The target is a nuclear transport factor 2 family protein from a Gammaproteobacteria bacterium.

Target sequence: MSRTSDIAEVRSIIEKYIQGSGTGDAELLRSIFHKDAVMMGAMGDDSMEGTPEPFFKMVDDAPPLLDSGADYLAEIVDIQVFGKAAIATLSEEGFFGMGFVDSFHLLNTDGEWKITSKVFNRD

Starting nanobody, numbered sequentially rather than by an antibody scheme: EVKLVESGGGLVQPGGSLRLSCAASGSTSSIYVMGWYRQTPGKQRDLVADIYLDGATNYGDSVKGRFTISRDNTKNTVYLQMNSLKPEDTAVYYCYGQKMYGKEYWGQGTQVTVSS

This is the structural model for those sequences.
Amino acid sequence: MSRTSDIAEVRSIIEKYIQGSGTGDAELLRSIFHKDAVMMGAMGDDSMEGTPEPFFKMVDDAPPLLDSGADYLAEIVDIQVFGKAAIATLSEEGFFGMGFVDSFHLLNTDGEWKITSKVFNRD
Amino acid sequence: EVKLVESGGGLVQPGGSLRLSCAASGSTSSIYVMGWYRQTPGKQRDLVADIYLDGATNYGDSVKGRFTISRDNTKNTVYLQMNSLKPEDTAVYYCYGQKMYGKEYWGQGTQVTVSS
Repeated sequence: MSRTSDIAEVRSIIEKYIQGSGTGDAELLRSIFHKDAVMMGAMGDDSMEGTPEPFFKMVDDAPPLLDSGADYLAEIVDIQVFGKAAIATLSEEGFFGMGFVDSFHLLNTDGEWKITSKVFNRD
Repeated sequence: EVKLVESGGGLVQPGGSLRLSCAASGSTSSIYVMGWYRQTPGKQRDLVADIYLDGATNYGDSVKGRFTISRDNTKNTVYLQMNSLKPEDTAVYYCYGQKMYGKEYWGQGTQVTVSS
């Protein structure tokens, strides 16, 4: 696989993250995260330290953002591929009325890219 | 910590109305959803209604069209307008708040009794 093809594949994973977040598709989100993924972040004085499962549940329980008229917007800021590993950065606005900058690590196992970690900061 | 204080419960006749309030205080900045659950003795708490920070709402099937949840961001307060009350709405109503990726918080509960 070429580096350009790998960048396109990683971009596709992050686009599924954006789609799942906006449409309330927790199963799509589960499909792009590694089974052992970690998720950590800062929200002012609060923090998250754990797995993505609370994120999936929140997306599953809430009305879909795009159905409720929310102005959910996201921009992929950067993607870098290092063989079978990758990093990506995403800027989000309007996620339940909040903004985030997300950093992702990804791993390719047997030809399949999955998110292995997300570290975020709430604006 | 977050403190949730409910008010507005009481005794009302079938077909009547009540308005519940829940005020949140403390470290509330990451609370992304607030609302009410209700419980009868021996049963699990059931969702009545909740409202998200962006204004989106959910309602339990048995209260759709009769109850309306709203919020006042300037007071960190959510309201539940309960119209067309029925005897089956009799329960303890608990205010609920959830921090994003964090703890859930519960009020002490307020009794609503619908009876002639």

All structures and binding effects described here are computed, and none has been measured.

The first candidate changes the binder's Ala56 to Asn in CDR2 and Met100 to Lys in CDR3. Ala56 rests against the target's Pro63, while Met100 sits among the target's Met43, Met58, Phe95, Met98 and Phe100. One would expect this variant to bind far more weakly than the starting nanobody, which remains the working design. The model cannot place it on the target reliably. Burying a charged lysine among methionines and phenylalanines is a plausible cause, though the two mutations are not separated.

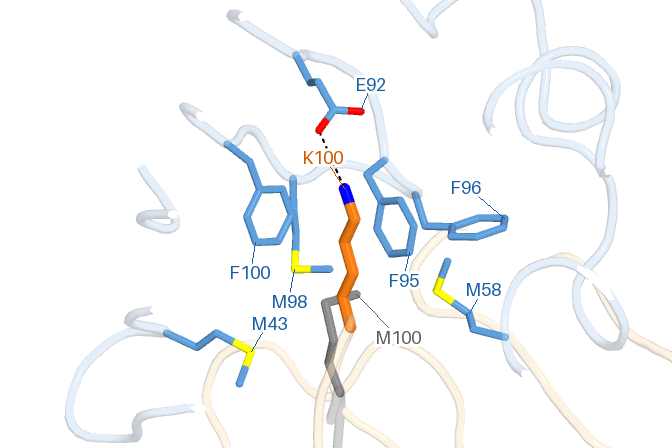
Met100 to Lys beside the target's Met43, Met58, Phe95, Met98 and Phe100, with the old side chain gray, the new one orange and target residues blue. Here and below, any dashes link polar atoms that lie close in one sampled model; the text counts only contacts that most of the models share.

The next candidate changes only the binder's Ala56, the neighbor of the target's Pro63, to Gln. It behaves in the model as a weaker binder and is set aside. Gln56 meets the target's Ser68 instead, and the binder's Asn58 also leaves Pro63. New contacts from CDR1 to the target's Met43 and Asp46 apparently do not make up for losing the nonpolar contact with the proline ring.

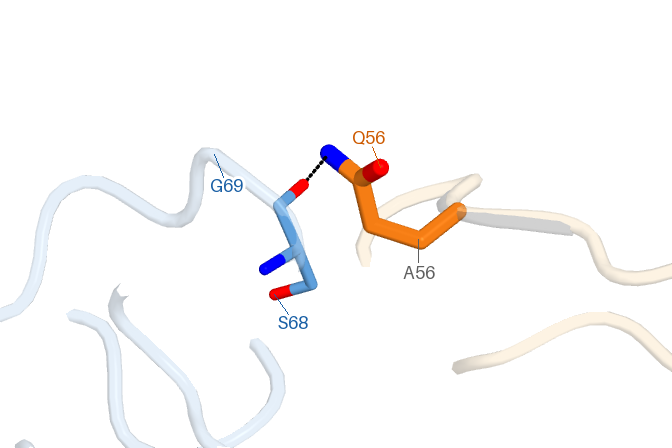
Ala56 to Gln near the target's Ser68 and Gly69, with the old binder laid onto the new pose.

Met100 to Val shortens the binder side chain that lies in the target's cluster of methionines and phenylalanines. The predicted binding call is a loss, and Met100 stays. Val100 still touches the target's Met43, Met58 and Met98 but no longer reaches Phe95 or Phe100, and the binder's Tyr101 loses the target's Met43. Being hydrophobic seems insufficient here without the length to reach the aromatic rings.

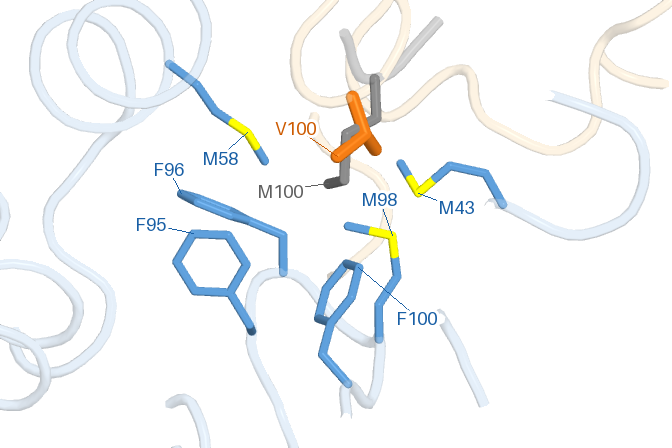
Met100 to Val among the target's Met43, Met58, Phe95, Met98 and Phe100.

Asp54 to Ile and Asn58 to Lys come together in the binder's CDR2. Asp54 lies against the target's Phe96, while Asn58 touches the target's Pro63 and hydrogen bonds to the backbone of its Asp61. One would expect this variant to bind more tightly, and it becomes the working design. Ile54 keeps Phe96 and adds the target's Leu65 and Ala70. Lys58 keeps the backbone bond but leaves Pro63, and the binder's Ser30 gains a hydrogen bond to the target's Arg122. Taking a negative charge away from a nonpolar patch may help, but the gain belongs to the pair.

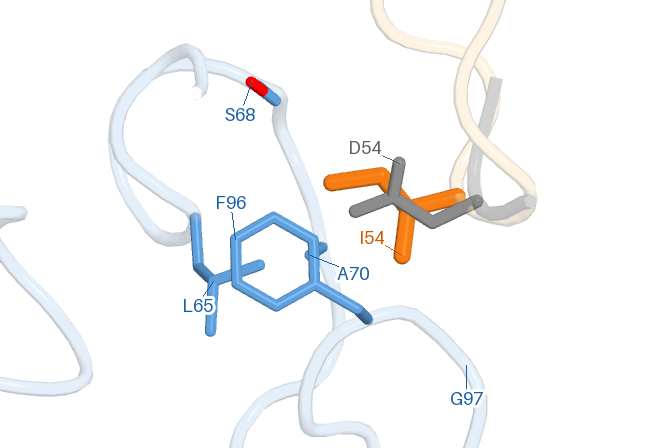
Asp54 to Ile beside the target's Leu65, Ser68, Ala70 and Phe96.

Another pair changes the binder's Tyr52 to Leu and Met100 to Ile. Tyr52 covers the target's Ala62, Pro63 and Phe96, and Met100 occupies the hydrophobic cluster, now touching Phe96 too. The variant is modelled as a severely compromised binder and is dropped. Leu52 loses Ala62, while Ile100 loses the target's Met43 and Phe96. The binder's Tyr101 trades the target's Pro54 for Phe95 and Phe100, and the binder's Ser30 loses its bond to the target's Asp46. Both replacements are nonpolar, so shape is the likely problem, at either position or both.

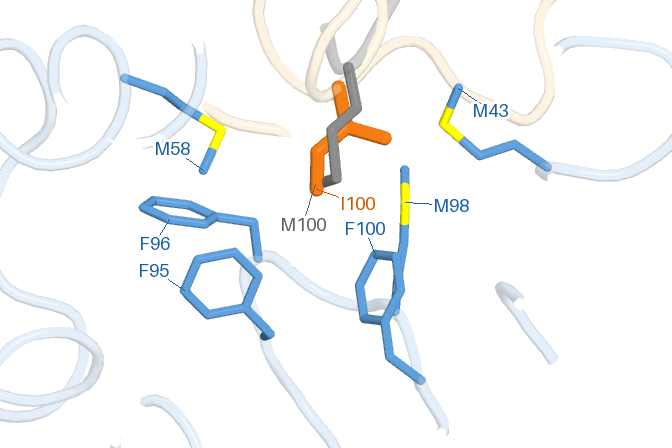
Met100 to Ile beside the target's Met43, Met58, Phe95, Phe96 and Phe100.

Tyr52 to Thr, made alone, removes the binder's ring from the target's Ala62, Pro63 and Phe96. The computed call is a large loss, so Tyr52 stays. Thr52 has no lasting contact with the target, and the binder's Lys58 loses its bond to the target's Asp61 backbone, although the binder's Leu53 picks up the target's Met98. Threonine is probably too short to span the surface that the ring covers between these target loops.

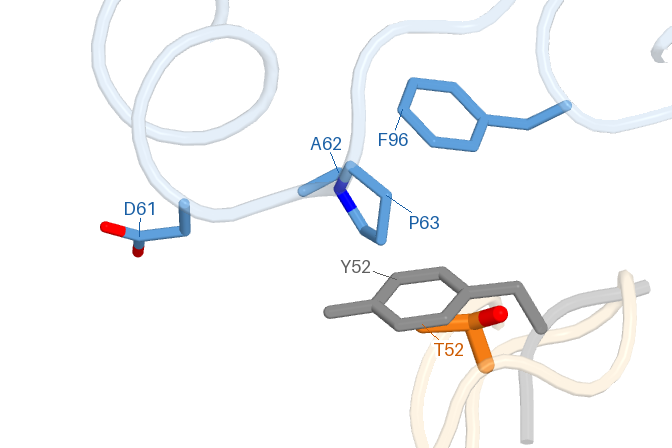
Tyr52 to Thr near the target's Asp61, Ala62, Pro63 and Phe96.

The next candidate combines Tyr52 to Val with Tyr101 to Phe. The binder's Tyr52 bridges the target's Pro63 loop and Phe96, and its Tyr101, in CDR3, lies among the target's Met39, Met43, Met48, Pro54, Phe55, Met58 and Phe120. One would expect much weaker binding than with the working design, which is kept. No dependable arrangement of the complex emerges. Valine is about the size of threonine, so the change at 52 could suffice, and the cost of removing the Tyr101 hydroxyl remains unknown.

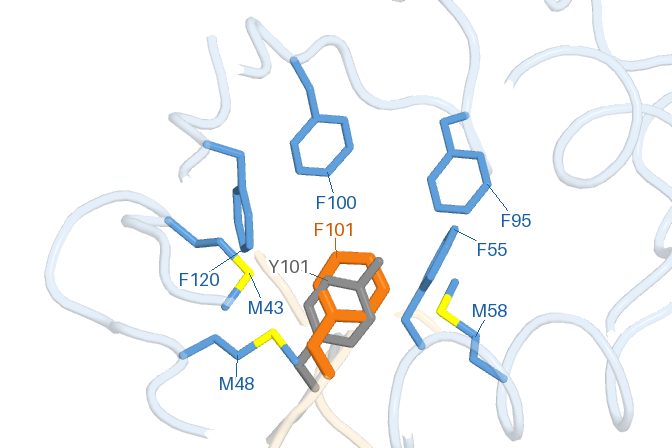
Tyr101 to Phe among the target's Met43, Met48, Phe55, Met58 and Phe120.

Lys58 to Gly strips the side chain from the binder residue that hydrogen bonds to the target's Asp61 backbone. In the model, the variant is about equivalent to the working design, which keeps Lys58. Gly58 makes no consistent contact, and the bond from the binder's Ser30 to the target's Arg122 also disappears. Neither bond seems to matter much, which hints that the earlier paired gain owes more to position 54.

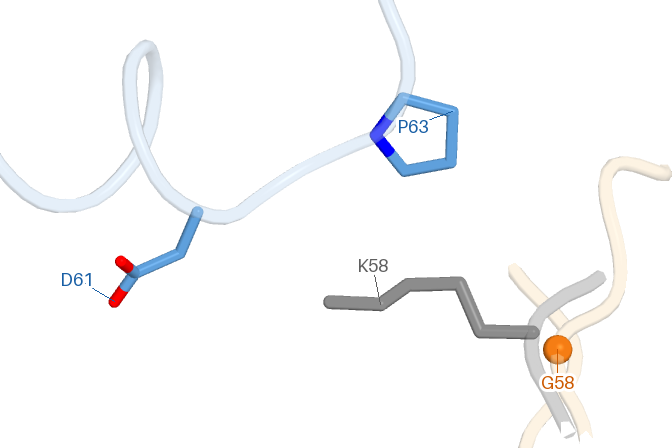
Lys58 to Gly near the target's Asp61 and Pro63.

In the binder's CDR1, Ser29 and Ser30 both change to Arg. Ser29 only grazes the target's Met98 and Arg122, while Ser30 hydrogen bonds to the target's Asp46 and Arg122. The predicted call is a loss, and both serines stay. Arg29 finds no stable partner, and Arg30 lies against Met98 without pairing with Asp46. The binder's Lys99 loses its close contact with Asp46, and its Met100 loses the target's Met43. The added bulk, or the positive charge near Arg122, may be responsible.

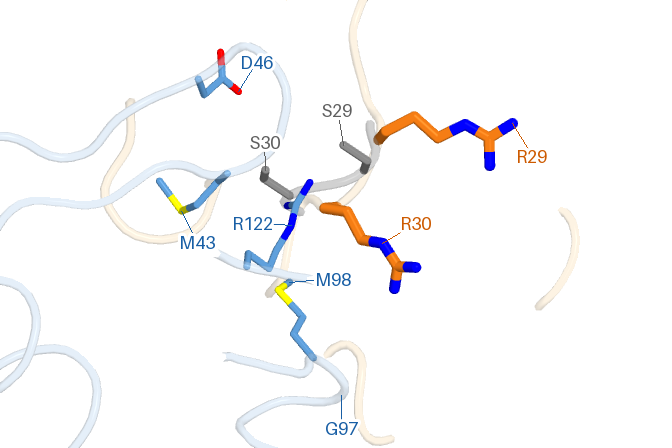
Ser29 to Arg and Ser30 to Arg near the target's Asp46, Met98 and Arg122.

Ala56 to Leu enlarges the binder's side chain next to the target's Pro63. One would expect this variant to bind about as tightly as the working design, and it is not adopted. Leu56 holds Pro63 and also reaches the target's Ser68, while in the binder's CDR3, Met100 loses the target's Phe96 and Tyr101 loses the target's Pro54. Unlike glutamine, leucine preserves the proline contact, which may be why its size is tolerated.

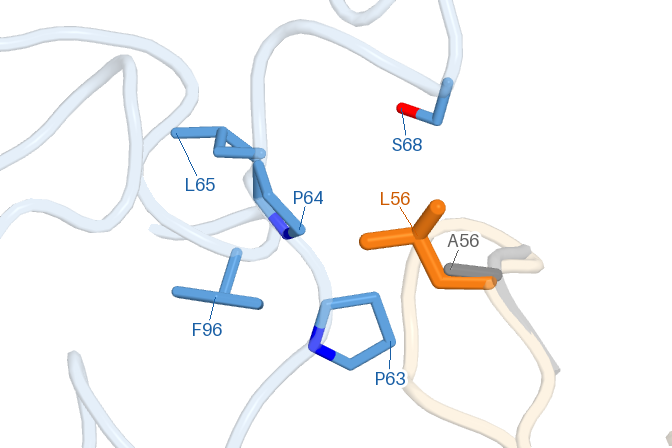
Ala56 to Leu beside the target's Pro63 and Ser68.

Ser30 to Gly removes the binder hydroxyl that bonds with the target's Asp46 and Arg122. The variant is predicted to be a roughly equivalent binder, and Ser30 stays. Gly30 just brushes the target's Met98 and Arg122. As with the arginine pair, the binder's Lys99 and Met100 lose contact with the target's Asp46 and Met43, respectively. Those lapses and the missing serine bonds therefore seem a poor explanation for that pair's result.

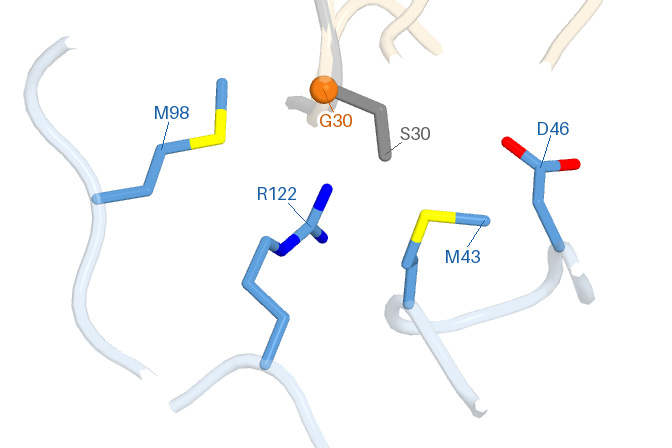
Ser30 to Gly near the target's Asp46, Met98 and Arg122.

Leu53 to Arg alters a binder CDR2 residue that touches the target's Gly97. The computed binding call is a gain, and this candidate becomes the working design. Arg53 lies along the target's Met98, which can suit the long nonpolar stem of an arginine. However, its charge sits close to the like charge of the target's Arg122, and the binder's Ser30 loses its bond to that residue. The contacts do not fully explain the gain.

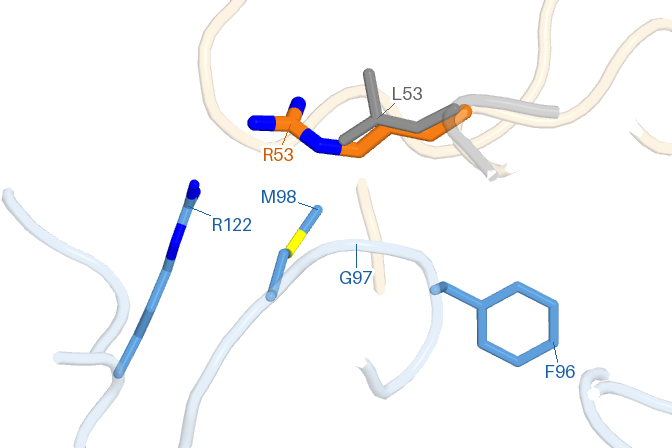
Leu53 to Arg beside the target's Phe96, Gly97, Met98 and Arg122.

Ala56 to Gly takes away the binder's methyl group at the target's Pro63. One would expect weaker binding than with the working design, so Ala56 stays. Gly56 hardly meets the proline. The binder's Tyr52 loses the target's Phe96, its Ile54 shifts from the target's Ala70 to Ser68, and its Ser30 loses the bond to the target's Asp46. Together with glutamine and leucine, this suggests that position 56 needs a nonpolar group on Pro63. Glycine may also loosen the loop.

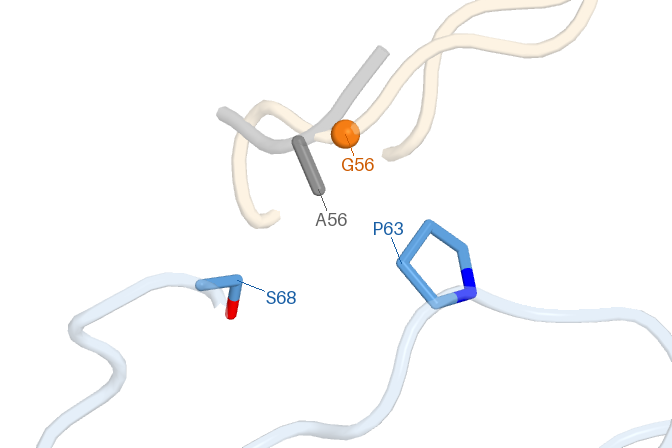
Ala56 to Gly near the target's Pro63 and Ser68.

Ser30 to Tyr and Tyr32 to Trp enlarge two residues in the binder's CDR1. Ser30 bonds to the target's Asp46, and Tyr32 touches the target's Met58 and Phe96. The variant behaves in the model as a poorer binder and is discarded. Tyr30 rests against the target's Arg122, and Trp32 adds the target's Ala62 to its existing contacts. The binder's Ser29 loses its backbone bond to Arg122, its Arg53 moves away from that residue, and its Ile54 leaves the target's Leu65. The larger rings may displace their neighbors, though neither can be singled out.

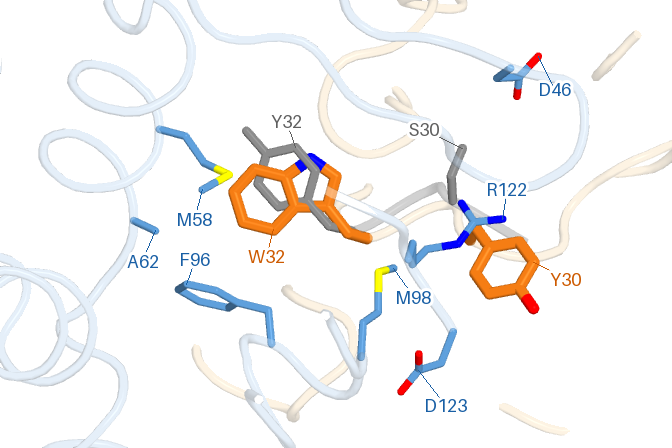
Ser30 to Tyr and Tyr32 to Trp near the target's Asp46, Met58, Ala62, Phe96 and Arg122.

Tyr52 to Thr is tried again, now with Arg53 beside it in the binder. The old ring still covers the target's Ala62, Pro63 and Phe96. The predicted call is a large loss, and the working design is unchanged. Thr52 retains only Phe96, and the binder's Lys58 loses a contact with Pro63. Arg53 also moves away from the target's Arg122, with no evident benefit. The same result in both backgrounds supports a need for a large side chain at 52.

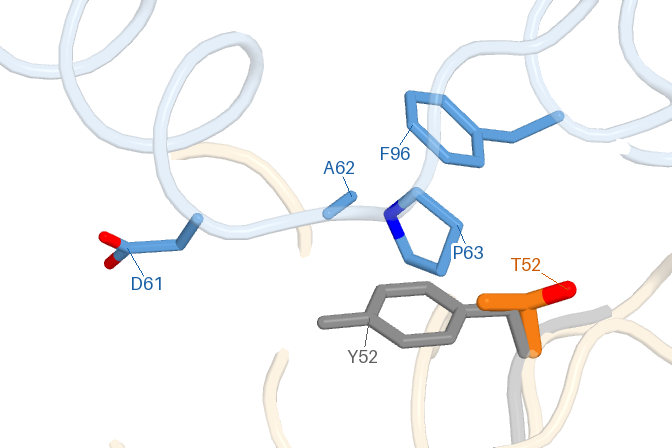
Tyr52 to Thr beside the target's Ala62, Pro63 and Phe96.

Tyr101 to Trp widens the binder ring held among the target's Met39, Met43, Met48, Pro54, Phe55, Met58 and Phe120. One would expect this variant to bind more weakly, and Tyr101 is retained. Trp101 gains the target's Phe95 and Phe100 but gives up Met43 and Met48. The larger ring seems to sit differently in the pocket, and the new aromatic neighbors apparently do not repay the lost methionines.

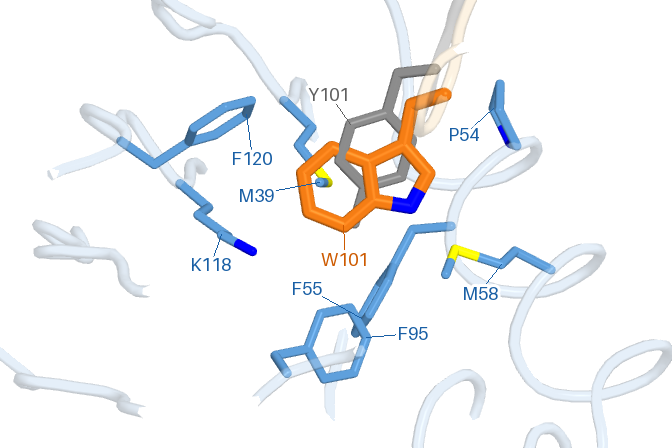
Tyr101 to Trp among the target's Met39, Pro54, Phe55, Met58, Phe95 and Phe120.

The following candidate pairs Met100 to Tyr with Tyr101 to Trp, changing both binder residues in the target's methionine and phenylalanine pocket. It is modelled as a far weaker binder and is not kept. Tyr100 takes over the target's Met39, Phe55 and Phe120, formerly neighbors of Tyr101, and hydrogen bonds to the target's Lys118. Trp101 ends up against the target's Met43, Asp46, Ser47 and Met48. The pair fares worse than Trp101 alone, probably because the pocket cannot hold both rings and tyrosine crowds out tryptophan.

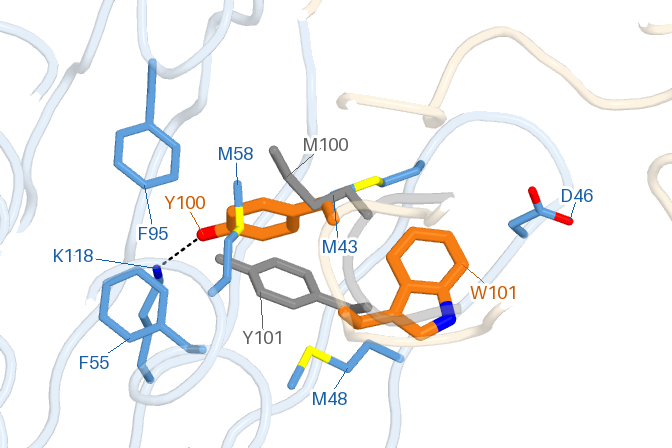
Met100 to Tyr and Tyr101 to Trp near the target's Met43, Asp46, Met48, Phe55 and Lys118.

Tyr101 to Asp replaces the binder's ring in that same pocket with a short, charged side chain. The computed call is a loss, so Tyr101 stays. Asp101 touches only the target's Met48. The binder's Tyr52 and Met100 both lose the target's Phe96, although Tyr52 gains a bond to the target's Asp61 backbone and the binder's Ser30 settles against the target's Met43 and Asp46. Aspartate likely leaves the pocket underfilled, and its charge is a poor match for the nonpolar lining.

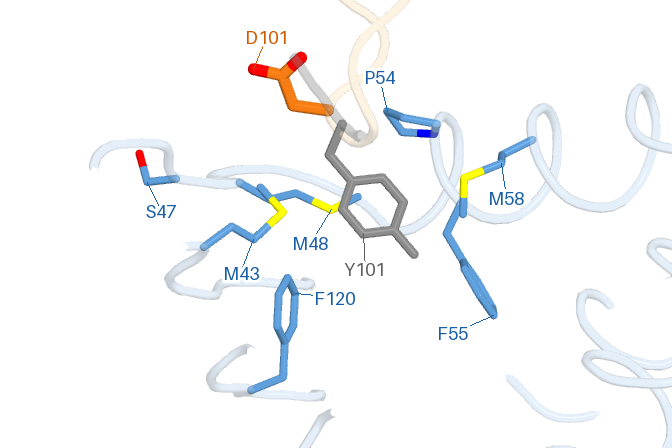
Tyr101 to Asp near the target's Met43, Met48, Phe55, Met58 and Phe120.

Ile54 to Asn puts a polar side chain where the binder touches the target's Leu65, Ala70 and Phe96. One would expect this variant to bind more tightly, and it becomes the working design. Asn54 keeps Phe96, gives up Leu65 and Ala70, and hydrogen bonds to the target's Ser68. That bond appears to be worth more than the lost nonpolar contacts. Asparagine is close in shape to the original aspartate, so the earlier gain may reflect removal of the charge more than added hydrophobic surface.

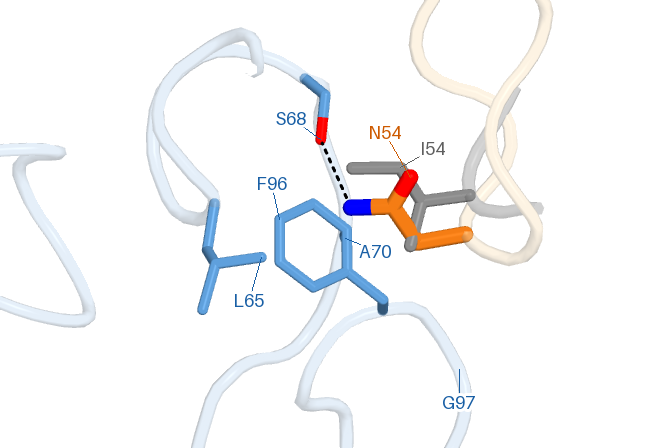
Ile54 to Asn beside the target's Leu65, Ser68, Ala70 and Phe96.

This working design is the best overall. It differs from the starting nanobody by Leu53 to Arg, Asp54 to Asn and Asn58 to Lys, all in CDR2. It is predicted to bind much more strongly than the start, with a confidently modelled interface.

Final sequence: EVKLVESGGGLVQPGGSLRLSCAASGSTSSIYVMGWYRQTPGKQRDLVADIYRNGATKYGDSVKGRFTISRDNTKNTVYLQMNSLKPEDTAVYYCYGQKMYGKEYWGQGTQVTVSS

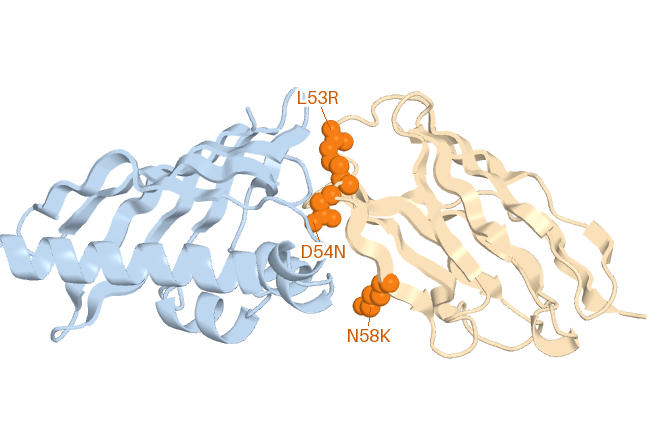
The whole final complex, with the target pale blue, the binder pale orange and the side chains that differ from the start as orange spheres.

Against this target, the predictions favor an interface carried by the binder's Tyr52, Met100 and Tyr101. Position 100 suits a long, flexible, nonpolar side chain that reaches the target's Phe95 and Phe100. Position 101 suits a tyrosine ring among the target's Met39, Met43, Met48, Phe55 and Phe120, with tryptophan and aspartate both disfavored. Position 52 needs breadth to span the target's Ala62, Pro63 and Phe96, and every candidate with a smaller residue there is predicted to bind far more weakly.

Around this core, the predictions favor arginine at binder position 53, along the target's Met98, and an uncharged residue at 54, preferably one that can hydrogen bond to the target's Ser68. Alanine or leucine at 56 keeps the useful contact with the target's Pro63. The binder's side chains at 30 and 58 appear dispensable, and its Lys99 salt bridge to the target's Asp46 is never tested directly. The changes to avoid are those that add charge to the hydrophobic pocket, underfill or crowd it, or load CDR1 with bulky side chains.